The target was a lipoyl-binding domain-containing protein from Alphaproteobacteria.

Target sequence: MATRIVVPQLGNEITEAEVTEFHVAVGDTVVEGDAVATITTTKMAVEIETPENGEIASVDVEEGSIVKIGTTLCTLS

Starting antibody Fv, with VH and VL each numbered sequentially: VH: QVQLVQSGAEVKKPGASVKVSCKAFGYTFTSSLIHWVRQAPGQGLEWVGWINLNTGSTNYAQKFQGRVTMTRDTSISTAYMELSRLRSDDTAVYYCARTITGRGYMDIWGQGTMVTVSS VL: DIQMTQSPSSVSASVGDRVTIACRASESVFKYLNWYQQRPGKAPQLLIYAASNLESGVPSRFSGSGSGTDFTLTINSLQPEDFATYYCQQAREVPLTFGGGTKLEIK

All structures and changes in binding described here were computed, not measured.

## Design 1: VH W50L and T55N

The variant with VH W50L and T55N, both in CDR-H2, was predicted to bind better than the starting design. Leu50 kept the tryptophan's contact with target Gly27 but lost that with Val26. Asn55 still lay against target Thr29 and added a hydrogen bond to it.

Elsewhere, VH Asn52 and VL Tyr32 gained hydrogen bonds to the target backbone at Gly27 and Val61, respectively. VH Ser57 met target Glu55, while VL Phe30 lost contact with target Val61. The added polar contacts may have outweighed the lost packing. This design became the current lead, carrying both edits forward.

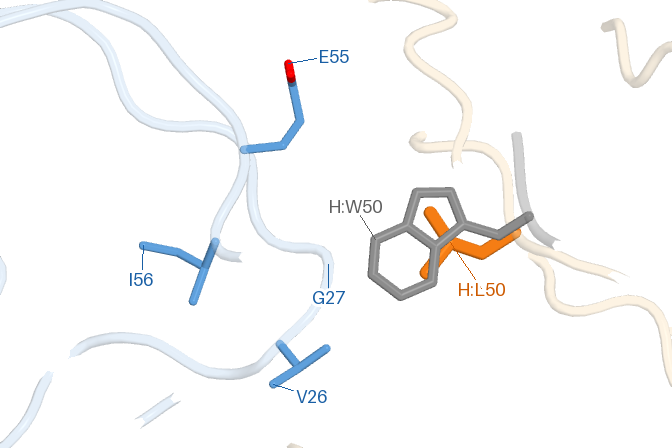
VH W50L near target Val26, Gly27, Glu55 and Ile56, with the old side chain gray, the new one orange and target residues blue. Each close-up shows one of several predicted models, with close polar atoms joined by dashes; some don't hold up in repeat predictions, and the text doesn't count them.

## Design 2: VH N59Y and G102D

When VH N59Y and G102D were put into the current lead, predicted affinity fell sharply. VH position 59 made no steady target contact before or after. In CDR-H3, Asp102 kept the glycine's backbone hydrogen bond to target Asp28, packed against target His23 and bonded to the Val24 backbone. However, it also brought a negative charge close to Asp28, and repulsion may have outweighed those gains. VL Tyr32 also lost its contacts with target Val61 and Glu62.

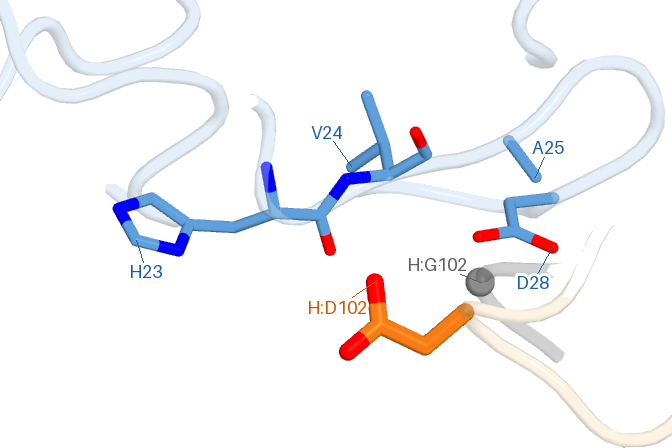
VH G102D with target His23, Val24, Ala25 and Asp28.

## Design 3: VH L33N and VL R92I

The binder bearing VH L33N and VL R92I was modelled as engaging the target far less tightly than the current lead. In CDR-H1, Asn33 traded packing against target Gly27 for a hydrogen bond to Asp28. In CDR-L3, Ile92 kept the backbone pairing with target Val59 but lost arginine's additional bond to that backbone and its salt bridge with Asp60. Removing a complementary charge probably hurt, although neither edit was tested alone.

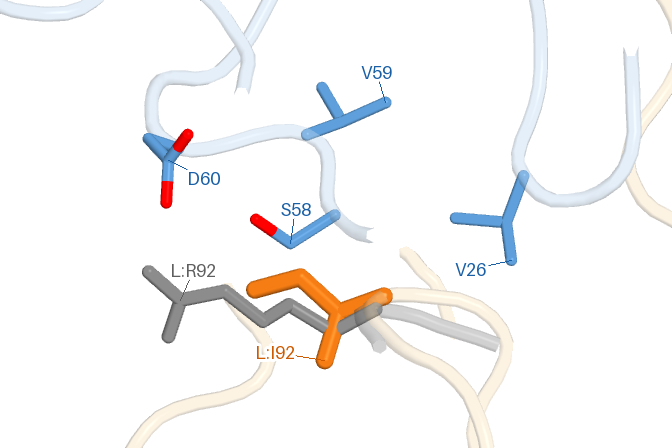
VL R92I with target Ser58, Val59 and Asp60.

## Design 4: VH L50M and N52Y

The VH L50M and N52Y variant was expected to bind much more weakly than the current lead. Met50 touched target Gly27 as leucine had. Tyr52 rested against target Asp28 and Thr29, giving up asparagine's hydrogen bonds to Gly27 and Thr29. Neighbouring VH Asn55 and Ser57 also lost hydrogen bonds, suggesting that the bulky ring disturbed the polar network of CDR-H2.

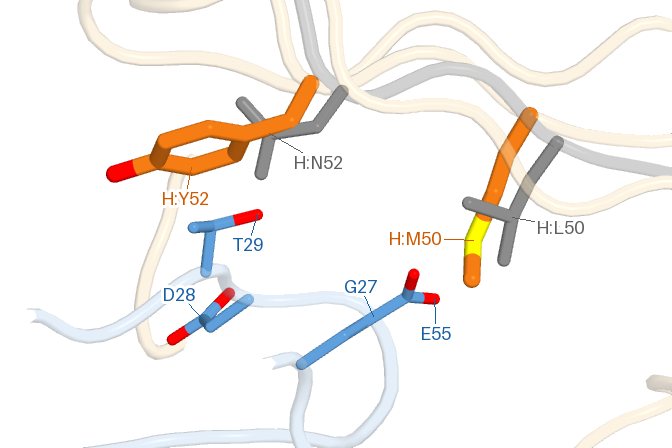
VH N52Y and L50M with target Gly27, Asp28, Thr29 and Glu55.

## Design 5: VH R103F and VL R92Q

There was reason to expect that VH R103F with VL R92Q made binding far weaker. In the current lead, VH Arg103 of CDR-H3 only grazed target Ala25, whereas VL Arg92 bonded to target Val59 and Asp60. The variant could not be placed reliably on the target, so its contacts were unknown. One possible cause was that neutral glutamine could not replace the salt bridge.

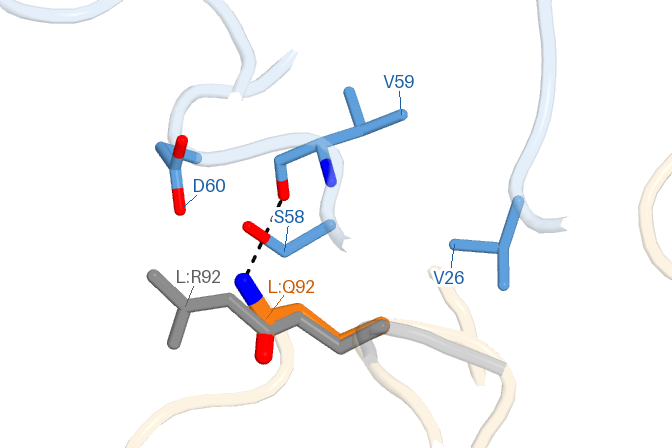
VL R92Q with target Ser58, Val59 and Asp60.

## Design 6: VH S57T and R103L

Following VH S57T and R103L, the complex showed poorer predicted binding than the current lead. In CDR-H2, Ser57 had packed against and hydrogen-bonded to target Glu55; Thr57 bonded to target Thr29 instead. VH Asn52 also lost its bond to target Gly27. Leu103 brushed target Ala25 just as arginine had, so the visible losses lay in CDR-H2, though the missing charge may also have mattered.

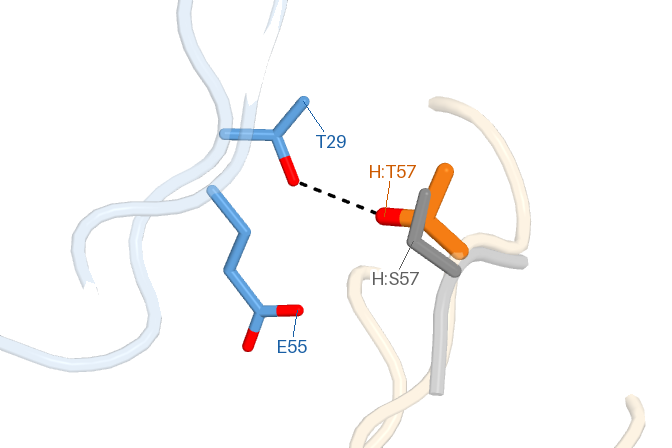
VH S57T with target Thr29 and Glu55.

## Design 7: VL K31D and L96A

Compared with the current lead, the VL K31D and L96A variant was judged far worse in computed binding. Lys31 in CDR-L1 had lightly touched target Glu62, and Asp31 set a like charge beside it, probably causing repulsion. In CDR-L3, Ala96 lost leucine's marginal contact with target Val26. Contacts from VH Asn52 to target Gly27 and from VL Tyr32 to target Glu62 also disappeared.

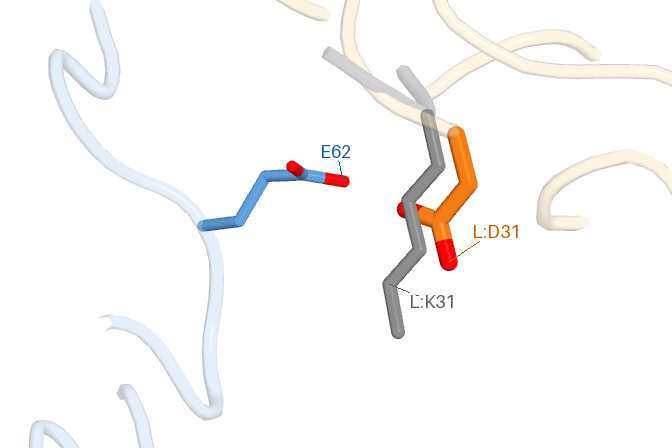
VL K31D with target Glu62.

## Design 8: VH R103K and VL E93T

When VH R103K and VL E93T were introduced, predicted affinity held about level. Lys103 preserved the positive charge and the faint contact with target Ala25. In CDR-L3, Thr93 stayed against target Ser58 and added a hydrogen bond to the Ala57 backbone. The extra bond brought no evident net benefit, and the current lead was retained.

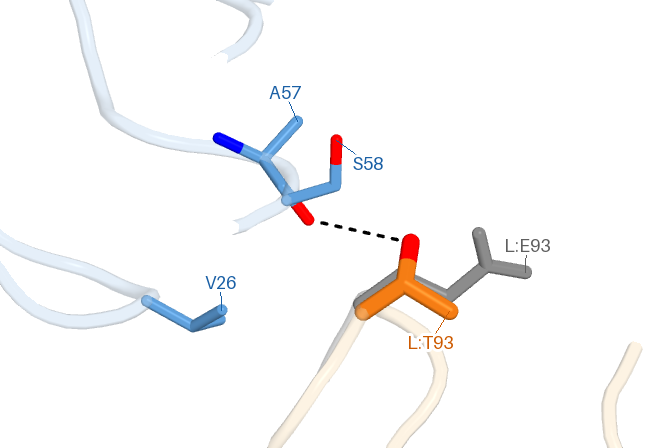
VL E93T with target Val26, Ala57 and Ser58.

## Design 9: VH R103F and VL E93H

The binder bearing VH R103F and VL E93H was predicted to hold the target far less tightly than the current lead. Arg103 had skimmed target Ala25 and Glu93 had rested against target Ser58, but no dependable model showed what replaced those contacts. Both designs containing R103F had now fared this way, casting suspicion on the phenylalanine without isolating it.

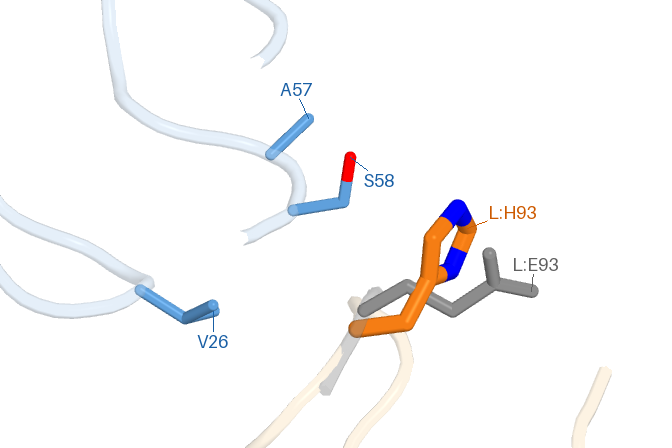
VL E93H with target Val26, Ala57 and Ser58.

## Design 10: VH N52L and R103L

With VH N52L and R103L, the binder was expected to bind much more weakly than the current lead. Its position on the target was uncertain. Arg103 had offered little direct contact, while Asn52 had hydrogen-bonded to target Gly27 and Thr29. Leucine's side chain, though similar in size to asparagine's, could not make those bonds, which plausibly contributed.

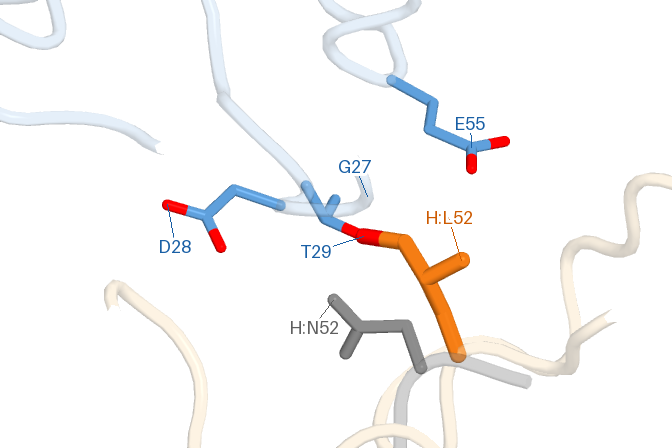
VH N52L with target Gly27, Asp28, Thr29 and Glu55.

## Design 11: VH N54I and VL Y32L

There was reason to expect that VH N54I with VL Y32L made binding far stronger than in the current lead. Asn54 in CDR-H2 had lacked a steady contact, whereas Ile54 packed against target Thr29. In CDR-L1, Leu32 kept tyrosine's contact with target Val59 but shed its packing against Glu62 and its bond to the Val61 backbone. VL Phe30 regained contact with target Val61.

Better nonpolar fit in both loops may have explained the gain, though their shares could not be separated. Both edits were carried forward in what became the current lead.

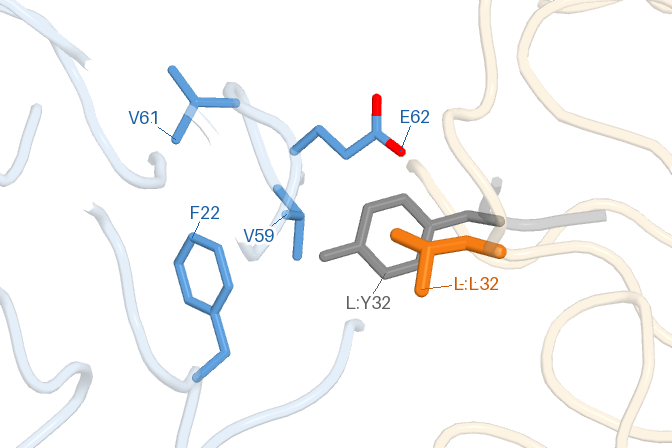
VL Y32L with target Phe22, Val59, Val61 and Glu62.

## Design 12: VH N52D and N55T

Following VH N52D and N55T, modelled binding was impaired relative to the current lead. Asp52 kept its contacts with target Thr29 but lost the bond to the Gly27 backbone, probably because aspartate lacked asparagine's amide donor. Thr55, a return to the starting residue, still touched target Thr29 but dropped the bond that Asn55 now made to target Glu55. VH Ile54 and Ser57 lost their contacts too.

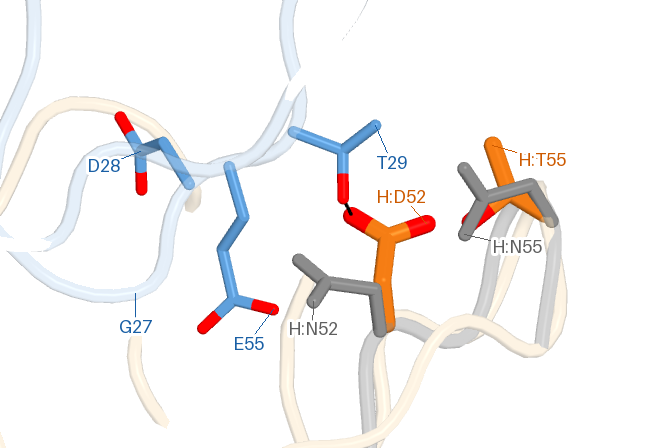
VH N52D and N55T with target Gly27, Asp28, Thr29 and Glu55.

## Design 13: VH G102D and VL F30N

Set against the current lead, the VH G102D and VL F30N variant had far worse predicted binding. No reliable arrangement of the complex emerged. Phe30 in CDR-L1 had covered target Val59, Asp60, Val61 and Glu62, a stretch that a small polar asparagine was unlikely to span. Asp102 may again have been repelled by target Asp28.

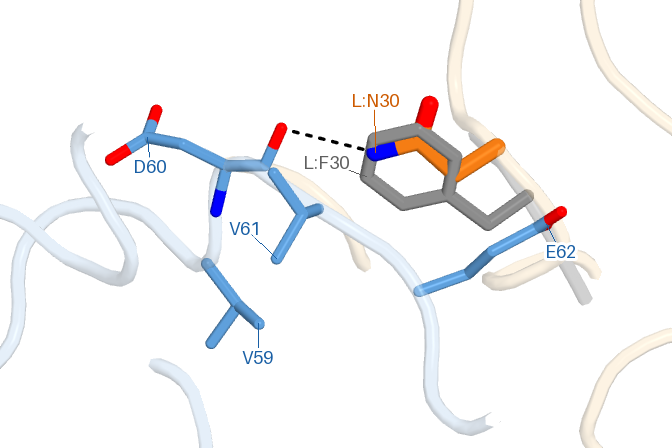
VL F30N with target Val59, Asp60, Val61 and Glu62.

## Design 14: VL K31P and L32F

When VL K31P and L32F went into the current lead, computed affinity dropped steeply. Lys31 had grazed target Glu62 and Leu32 had sat against target Val59, but the new model was too uncertain for contacts to explain the result. Proline may have distorted CDR-L1, or the phenyl ring may have fitted less well than leucine.

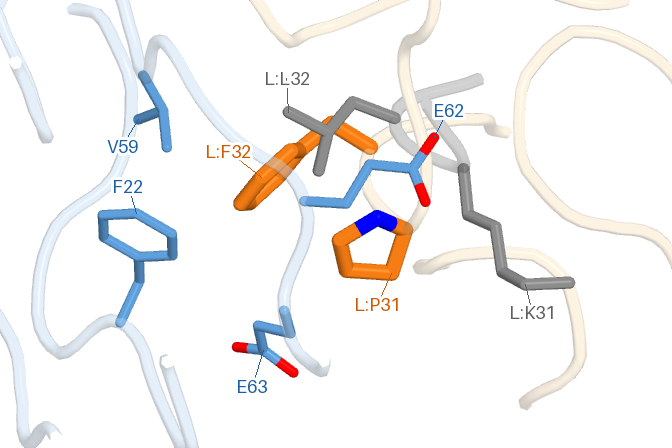
VL L32F and K31P with target Phe22, Val59, Glu62 and Glu63.

## Design 15: VH T101N and G102Y

The binder bearing VH T101N and G102Y was predicted to engage the target much less tightly than the current lead. Thr101 in CDR-H3 had packed against target Asp28, which Asn101 scarcely reached. Tyr102 preserved the backbone hydrogen bond to Asp28, but VH Ile54 and Asn55 lost their packing against target Thr29. The added bulk may have shifted how VH sat on the target.

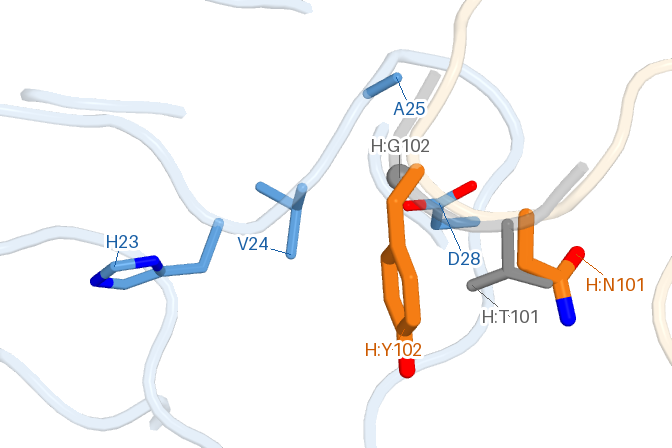
VH G102Y and T101N with target His23, Val24, Ala25 and Asp28.

## The final design

Design 11 was the best overall, with far better predicted binding than the start and a confidently modelled interface. It carried VH W50L, N54I and T55N, together with VL Y32L.

Final sequence: VH: QVQLVQSGAEVKKPGASVKVSCKAFGYTFTSSLIHWVRQAPGQGLEWVGLINLINGSTNYAQKFQGRVTMTRDTSISTAYMELSRLRSDDTAVYYCARTITGRGYMDIWGQGTMVTVSS VL: DIQMTQSPSSVSASVGDRVTIACRASESVFKLLNWYQQRPGKAPQLLIYAASNLESGVPSRFSGSGSGTDFTLTINSLQPEDFATYYCQQAREVPLTFGGGTKLEIK

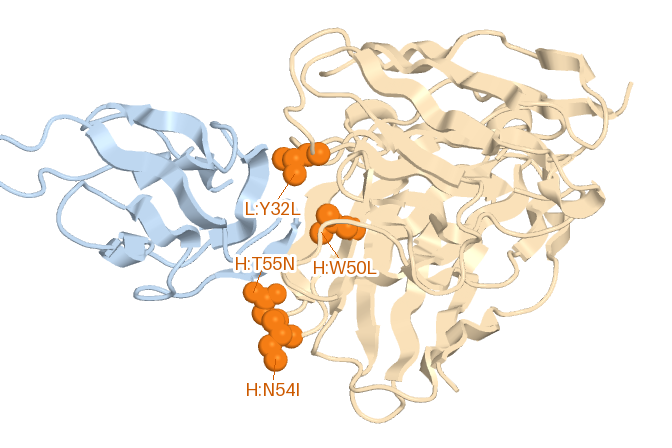
The whole final complex, with the target pale blue, the binder pale orange and side chains that differ from the start as orange spheres.

## What the predictions favored

Around target Gly27, Thr29 and Glu55, the predictions favored compact hydrogen-bond donors at VH Asn52, Asn55 and Ser57, alongside aliphatic packing from VH Leu33 and Ile54. Against target Asp28, they favored VH Thr101 and a glycine at VH 102 that bonded through its backbone.

Along target Ala57 to Glu62, they favored backbone pairing by VL Arg92 and Val94, with the arginine's charge meeting target Asp60. A broad aromatic side chain at VL 30 and a leucine at VL 32 supplied packing. Lysine at VH 103 and threonine at VL 93 were tolerated together.

Because edits came in pairs, preferences at single positions remained inferences. The predictions argued against placing acidic residues near target Asp28 or Glu62, adding bulk at VH 102, replacing VH Asn52 or VL Arg92, and introducing a hydrophobic residue at VH 103 or proline at VL 31.